Mutating a nanobody against a high-potential iron-sulfur protein

The target is the high-potential iron-sulfur protein from Undibacterium.

Target sequence: MSLNRRTFVIRSVAGVAALTTCGFAIADDPQLLESDASAVEHGYKLDPSKVDKKKFPKYEAGQICGTCQLYEEKSKDMGGCALFPGKLVHVKAWCDAWG

Starting nanobody, numbered sequentially along the chain: EVQLVESGGGLVQPGGSLRLSCAASGRTFDTSIMAWFRQAPGQEREFVAGILVKRDVTLYADSVRGRFTNSRDNSKNTLYLQMNSLRAEDTAVYYCAAALKLNLSGYLQTSNYDYWGQGTLVTVSS

Modelled complex:
Amino acid sequence: MSLNRRTFVIRSVAGVAALTTCGFAIADDPQLLESDASAVEHGYKLDPSKVDKKKFPKYEAGQICGTCQLYEEKSKDMGGCALFPGKLVHVKAWCDAWG
Amino acid sequence: EVQLVESGGGLVQPGGSLRLSCAASGRTFDTSIMAWFRQAPGQEREFVAGILVKRDVTLYADSVRGRFTNSRDNSKNTLYLQMNSLRAEDTAVYYCAAALKLNLSGYLQTSNYDYWGQGTLVTVSS
Repeated sequence: MSLNRRTFVIRSVAGVAALTTCGFAIADDPQLLESDASAVEHGYKLDPSKVDKKKFPKYEAGQICGTCQLYEEKSKDMGGCALFPGKLVHVKAWCDAWG
Repeated sequence: EVQLVESGGGLVQPGGSLRLSCAASGRTFDTSIMAWFRQAPGQEREFVAGILVKRDVTLYADSVRGRFTNSRDNSKNTLYLQMNSLRAEDTAVYYCAAALKLNLSGYLQTSNYDYWGQGTLVTVSS
């Protein structure tokens, strides 16, 4: 972000990003929790074998976030999902929007 | 290619109910998501509710979950928004929108929607 710069008399030009301070710590998005309201609503399970098939009868073995058209890989095990903006989902998890 | 026409807006008291309709015409079978957005005075449009058409999955903003119900009549290409327990902060122009594809930036971003209706005003006032 922006640099603090000064003249050469008593000033130093620092190419140093000791930076201004407005919301700069950009952490990775938080993980979607199975207990989050949107996760519960959509049947999100880290272990797809635990999906409630009574509530989500469309579930079939082999369906995981990593093969879903809505998934964007961010790391080895986690990615973004268009269904859960601002959250990371596990590559081997499942939800009812899989496709 | 897709035309969207909203109706059902009006004036309602807090705690009341209103049902919005969005009639879709044209090549609607190409759409992946249909959604409701709203815009209060001085605010940006915000997502309210949506449906992933081919997956038959409904989506809700947290502020309306439990109060609004989104549904679709496939035979009439019509999207409905049933709004219950209305509050003053629900006052806004409500827009119907449709996208051919839901891209990875997600369903919340207005830039991901290709077609928009003209809007219908909902006013919640005592």

All structures and binding changes described here come from computation, not from experiment.

1. T58V, L59G and L104N together lower predicted affinity. In the starting binder, T58 makes a backbone hydrogen bond to target H42, while L59 and L104 rest against target L83 and E72, respectively. Removing both leucines probably costs nonpolar contact, but the variant cannot be placed reliably on the target. The starting design remains the parent sequence.

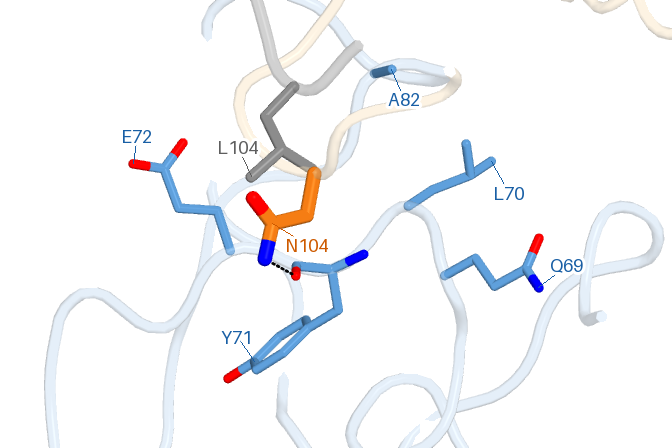
Binder L104N near target L70, E72 and A82, with the old side chain gray, the new one orange and target residues blue. These views use one predicted model apiece and draw its polar contacts as dashes; the text follows the consensus of the predictions, so the two can differ.

2. Y107F, L108Y and T110P, all in CDR3, are favored by the calculation. Binder Y107 lies against target A82, L83 and P85 and hydrogen-bonds to the L83 backbone. After mutation, two rings share that work: F107 covers target L70, A82 and L83, while Y108 keeps the leucine's contact with P85 and supplies the hydrogen bond. This may suit the nonpolar patch better, although binder L102 loses its packing with target A82 and binder L104 trades target E72 for L70. Position 110 makes no lasting contact. All three mutations enter the parent sequence.

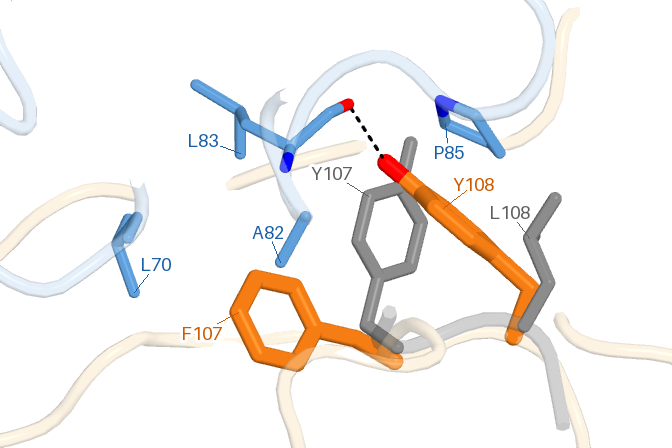
Binder Y107F and L108Y beside target L70, A82, L83 and P85.

3. With L104R, F107Y and N112S, predicted affinity is lower. Binder R104 forms a salt bridge with target E72, but also approaches the positive K74. The ring at 107 shifts from target L70 and A82 toward P85, and binder Y108 loses its hydrogen bond. These costs may outweigh the new ion pair. Position 112 stays off the interface.

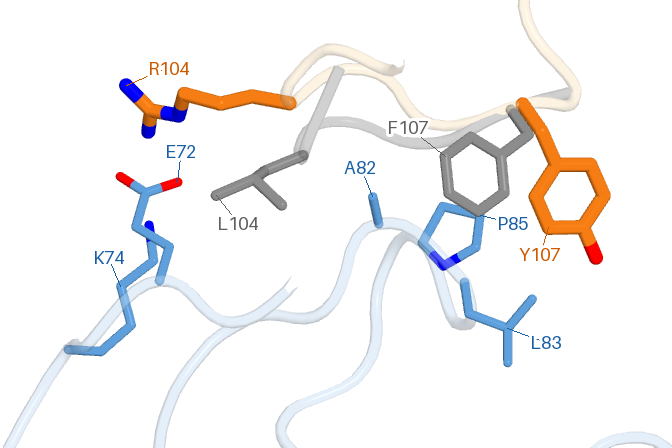
Binder L104R and F107Y near target E72, K74, L83 and P85, with the old binder overlaid on the new pose.

4. R55A with L104W is predicted to be very harmful. In the parent sequence, R55 of CDR2 hydrogen-bonds to target K58, Q69 and the A97 backbone, and lies against A97 and G99. Alanine could not replace the side-chain part of this network, and tryptophan may fit poorly where binder L104 meets target L70. No dependable model of the complex emerges to test either idea.

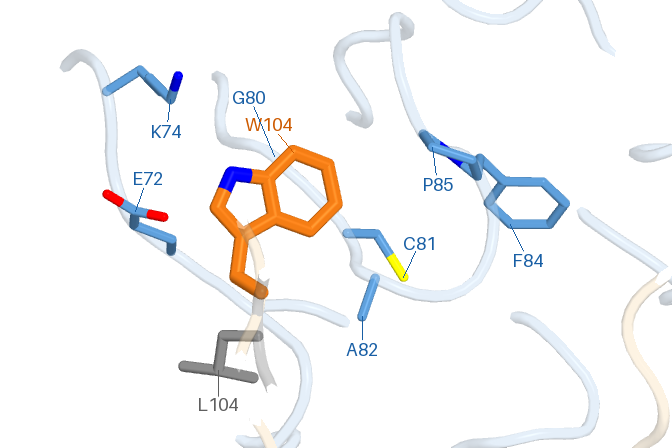
Binder L104W with target E72, K74, A82 and P85.

5. L52Q, T58R and G106S are strongly disfavored by the calculation. Binder L52 grazes target L70, L83 and A97, binder T58 grazes target H42, and G106 has no regular partner. A polar glutamine may be unwelcome beside those nonpolar residues, though the variant's binding mode is uncertain and the other mutations could contribute.

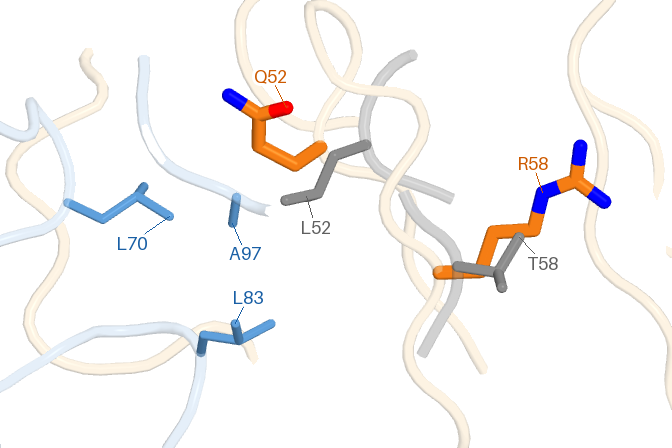
Binder L52Q and T58R with target L70, L83 and A97.

6. T31I and L102E are expected to enhance affinity greatly. Binder position 31, in CDR1, has no persistent contact before or after. L102 in CDR3 skims target Q69 and L70, and its glutamate replacement skims only L70. The contacts do not explain so large a gain. Both mutations join the parent sequence.

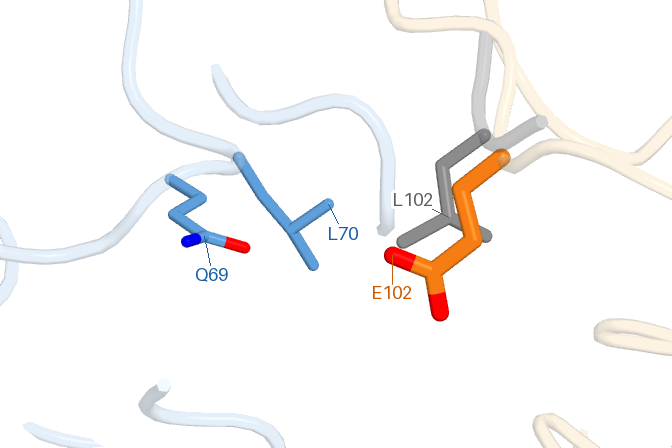
Binder L102E beside target Q69 and L70.

7. For L52F with F107G, predicted affinity is much lower. Glycine removes the binder ring that covers target L70, A82 and L83, leaving a faint contact with P85. The new F52 reaches target L70 and L83, and binder T58 gains a backbone hydrogen bond to target H42. Apparently a ring supplied from CDR2 cannot substitute for the one in CDR3.

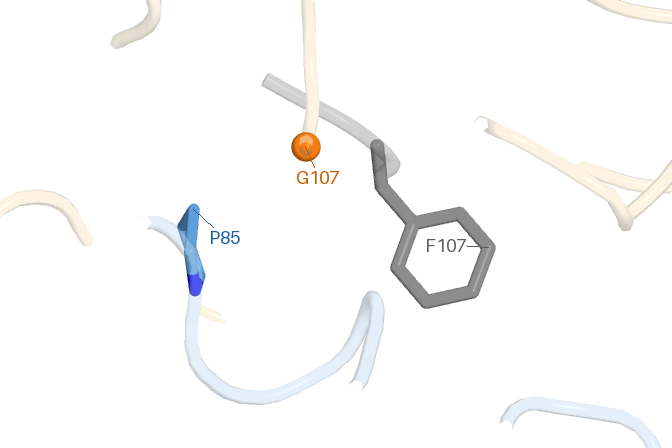
Binder F107G near target P85, with the old binder overlaid on the new pose.

8. V57I, L59F and E102D are predicted to be harmful. The larger I57 still meets target D96 and A97, and F59 still meets target L83. The shorter acid at binder position 102 brushes target Q69 instead of L70. With the partners so little changed, the cause is unclear.

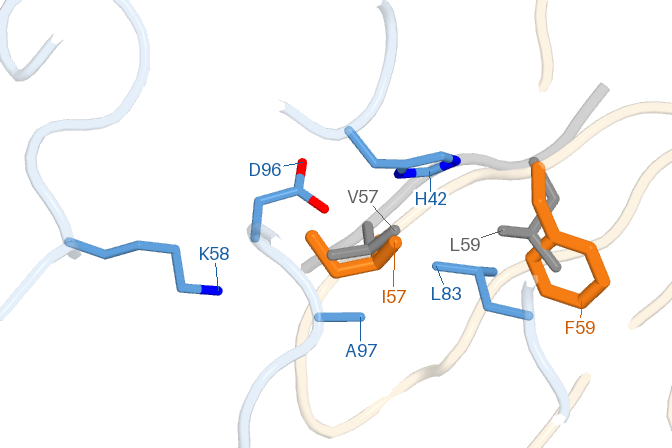
Binder V57I and L59F with target H42, L83, D96 and A97.

9. R55Q, L104F and G106K are expected to reduce affinity sharply. Glutamine is shorter than arginine and uncharged, so it may fail to keep binder R55's contacts with target L70 and A97. The other mutations add bulk beside target L70 and A82. This reasoning rests on the parent sequence, since the variant has no convincing docked structure.

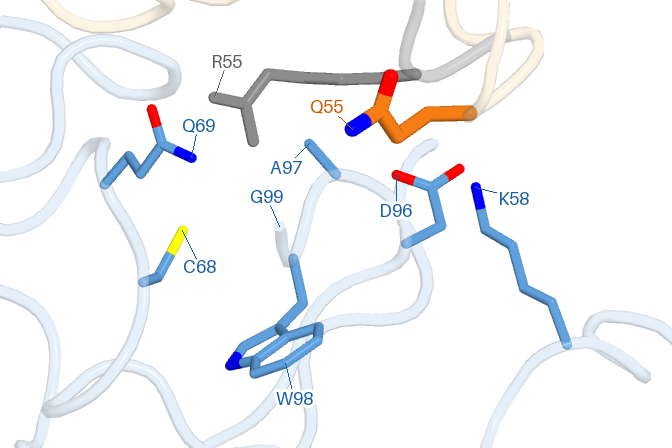
Binder R55Q among target K58, Q69, A97 and G99.

10. L104W and Y108W make predicted affinity much lower. Binder W104 keeps contact with target L70 and adds E72. W108 stays on target P85 but loses both the packing and the hydrogen bond that tyrosine makes with L83. That loss is a plausible cause, although neither tryptophan is tested alone.

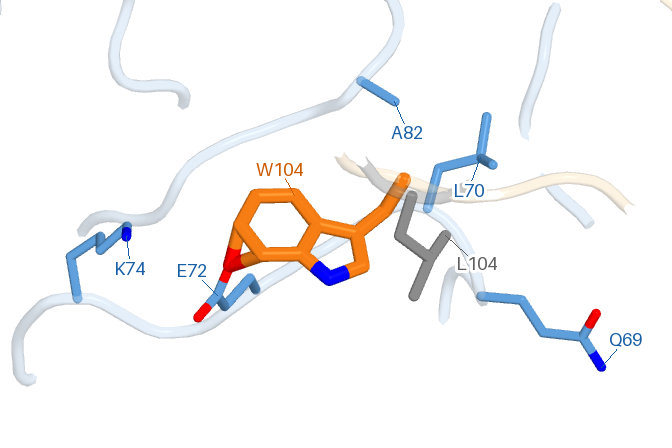
Binder L104W beside target L70, E72, K74 and A82.

11. V57Q with L104W is heavily disfavored by the calculation. Binder V57 sits against target D96 and A97, where a longer, polar glutamine may fit badly. The variant's placement is unresolved. L104W recurs from variants 4 and 10, which makes it suspect too.

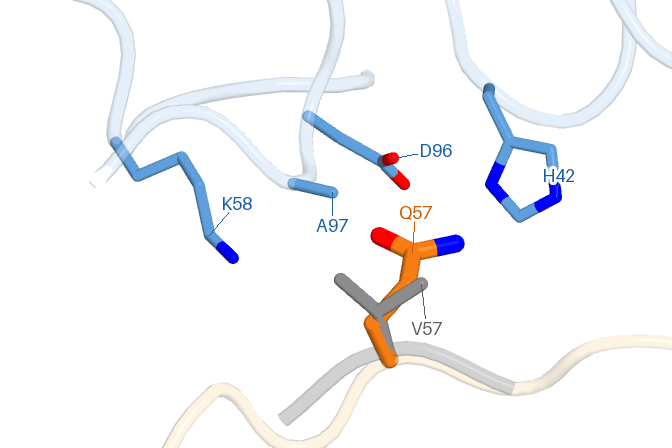
Binder V57Q near target D96 and A97, with the variant superimposed on the earlier design's pose.

12. With D56R and N103T, predicted affinity is higher. Before and after, binder position 56 only grazes target K58, and position 103 only grazes target A82. These contacts offer no explanation, and charge alone would argue against arginine near lysine. The parent sequence takes up both mutations.

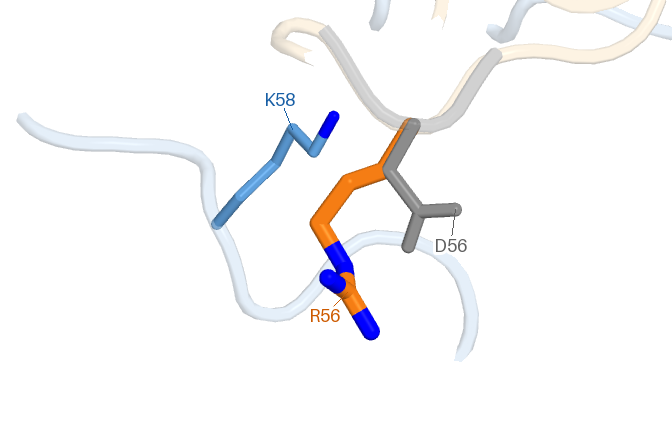
Binder D56R beside target K58.

13. L52Q, L59I and G106E are predicted to be highly harmful. Binder L52 and L59 border target L83, and G106 lies at the edge of target A82. Polar or charged groups may suit this nonpolar surface poorly, as suggested by variant 5, and isoleucine changes the shape presented to L83. The new contacts cannot be modelled with confidence.

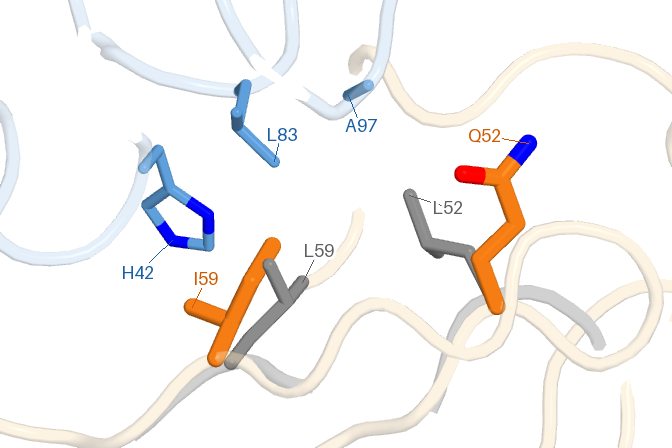
Binder L59I and L52Q near target H42, L83 and A97, with the variant superimposed on the earlier design's pose.

14. R56D, F107Y and Y108T are expected to reduce affinity greatly. The first two undo mutations carried forward earlier. Threonine at 108 has a hydroxyl but is probably too short to reach the target L83 backbone as tyrosine does. No reliable bound structure is available to confirm this.

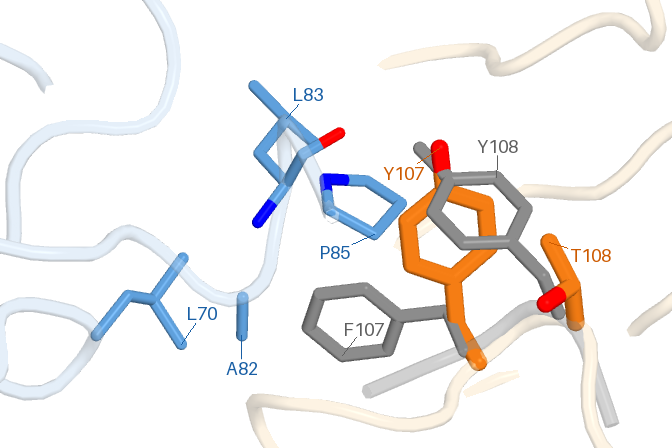
Binder F107Y and Y108T near target L70, A82, L83 and P85, with the variant superimposed on the earlier design's pose.

15. For L52I and Y108F, predicted affinity is far lower. Without the hydroxyl, binder F108 retains target P85 but neither bonds to nor lies against L83. I52 also loses its light contact with L83, while binder R55 gains a hydrogen bond to target Q69. The hydroxyl may hold the ring in place, though L52I could share responsibility.

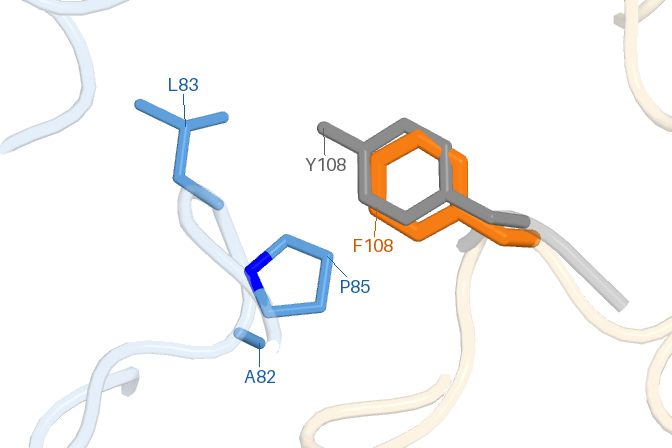
Binder Y108F beside target A82, L83 and P85.

16. R55Y, L104N and Y108F are strongly disfavored by the calculation. The binder gives up the arginine that bonds to the target backbone at A97 and G99, the leucine on target L70, and the hydroxyl directed at target L83. Any of these could matter, and how the variant would sit remains uncertain.

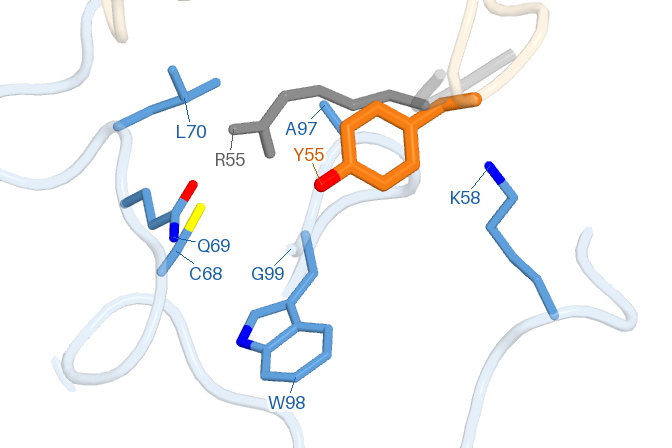
Binder R55Y near target K58, L70, A97 and G99, with the variant superimposed on the earlier design's pose.

17. L104S with Y108L is predicted to be very harmful. Binder S104 still meets target L70, but offers less nonpolar surface. L108 keeps target P85 and loses L83, as tryptophan and phenylalanine do at this position. The repetition suggests that contact with P85 alone is insufficient.

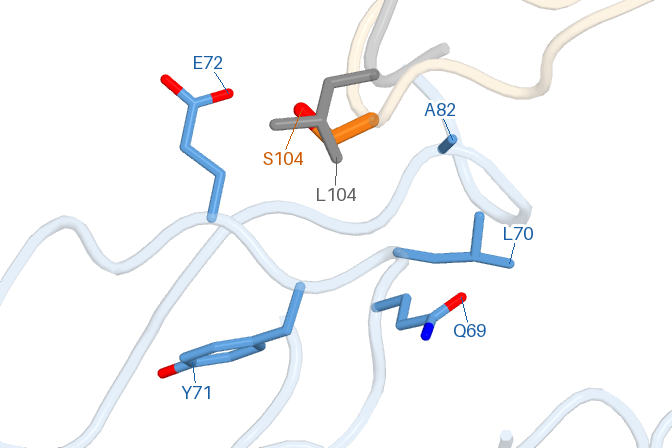
Binder L104S with target Q69, L70, E72 and A82.

The best design is variant 12, which carries T31I, D56R, L102E, N103T, Y107F, L108Y and T110P. Its predicted affinity is much higher than that of the starting nanobody, and its interface is modelled with confidence.

Final sequence: EVQLVESGGGLVQPGGSLRLSCAASGRTFDISIMAWFRQAPGQEREFVAGILVKRRVTLYADSVRGRFTNSRDNSKNTLYLQMNSLRAEDTAVYYCAAALKETLSGFYQPSNYDYWGQGTLVTVSS

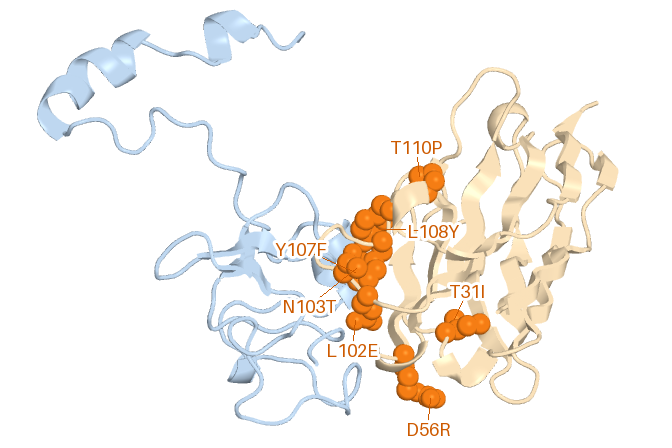
The whole final complex, with the target pale blue, the binder pale orange and side chains that differ from the start as orange spheres.

Against this target, the predictions favor covering the nonpolar patch of L70, A82, L83 and P85. On the binder, that means phenylalanine at 107, leucines at 59 and 104, and a tyrosine at 108 that can hydrogen-bond to the target L83 backbone. They also favor a long hydrogen-bond donor, R55, and a compact V57 against the target's C-terminal segment. Framework R65 forms a salt bridge with target E41, though its importance is untested. The binder pairs I31 with E102 and R56 with T103 are predicted to help, for reasons the contacts leave open.

The calculation disfavors variants that replace binder R55, F107 or Y108, change the size or polarity of L52, V57 or L104, reshape L59, or add a side chain at G106. Because every variant combines mutations, these preferences are inferred from patterns, and are firmest where different replacements point the same way.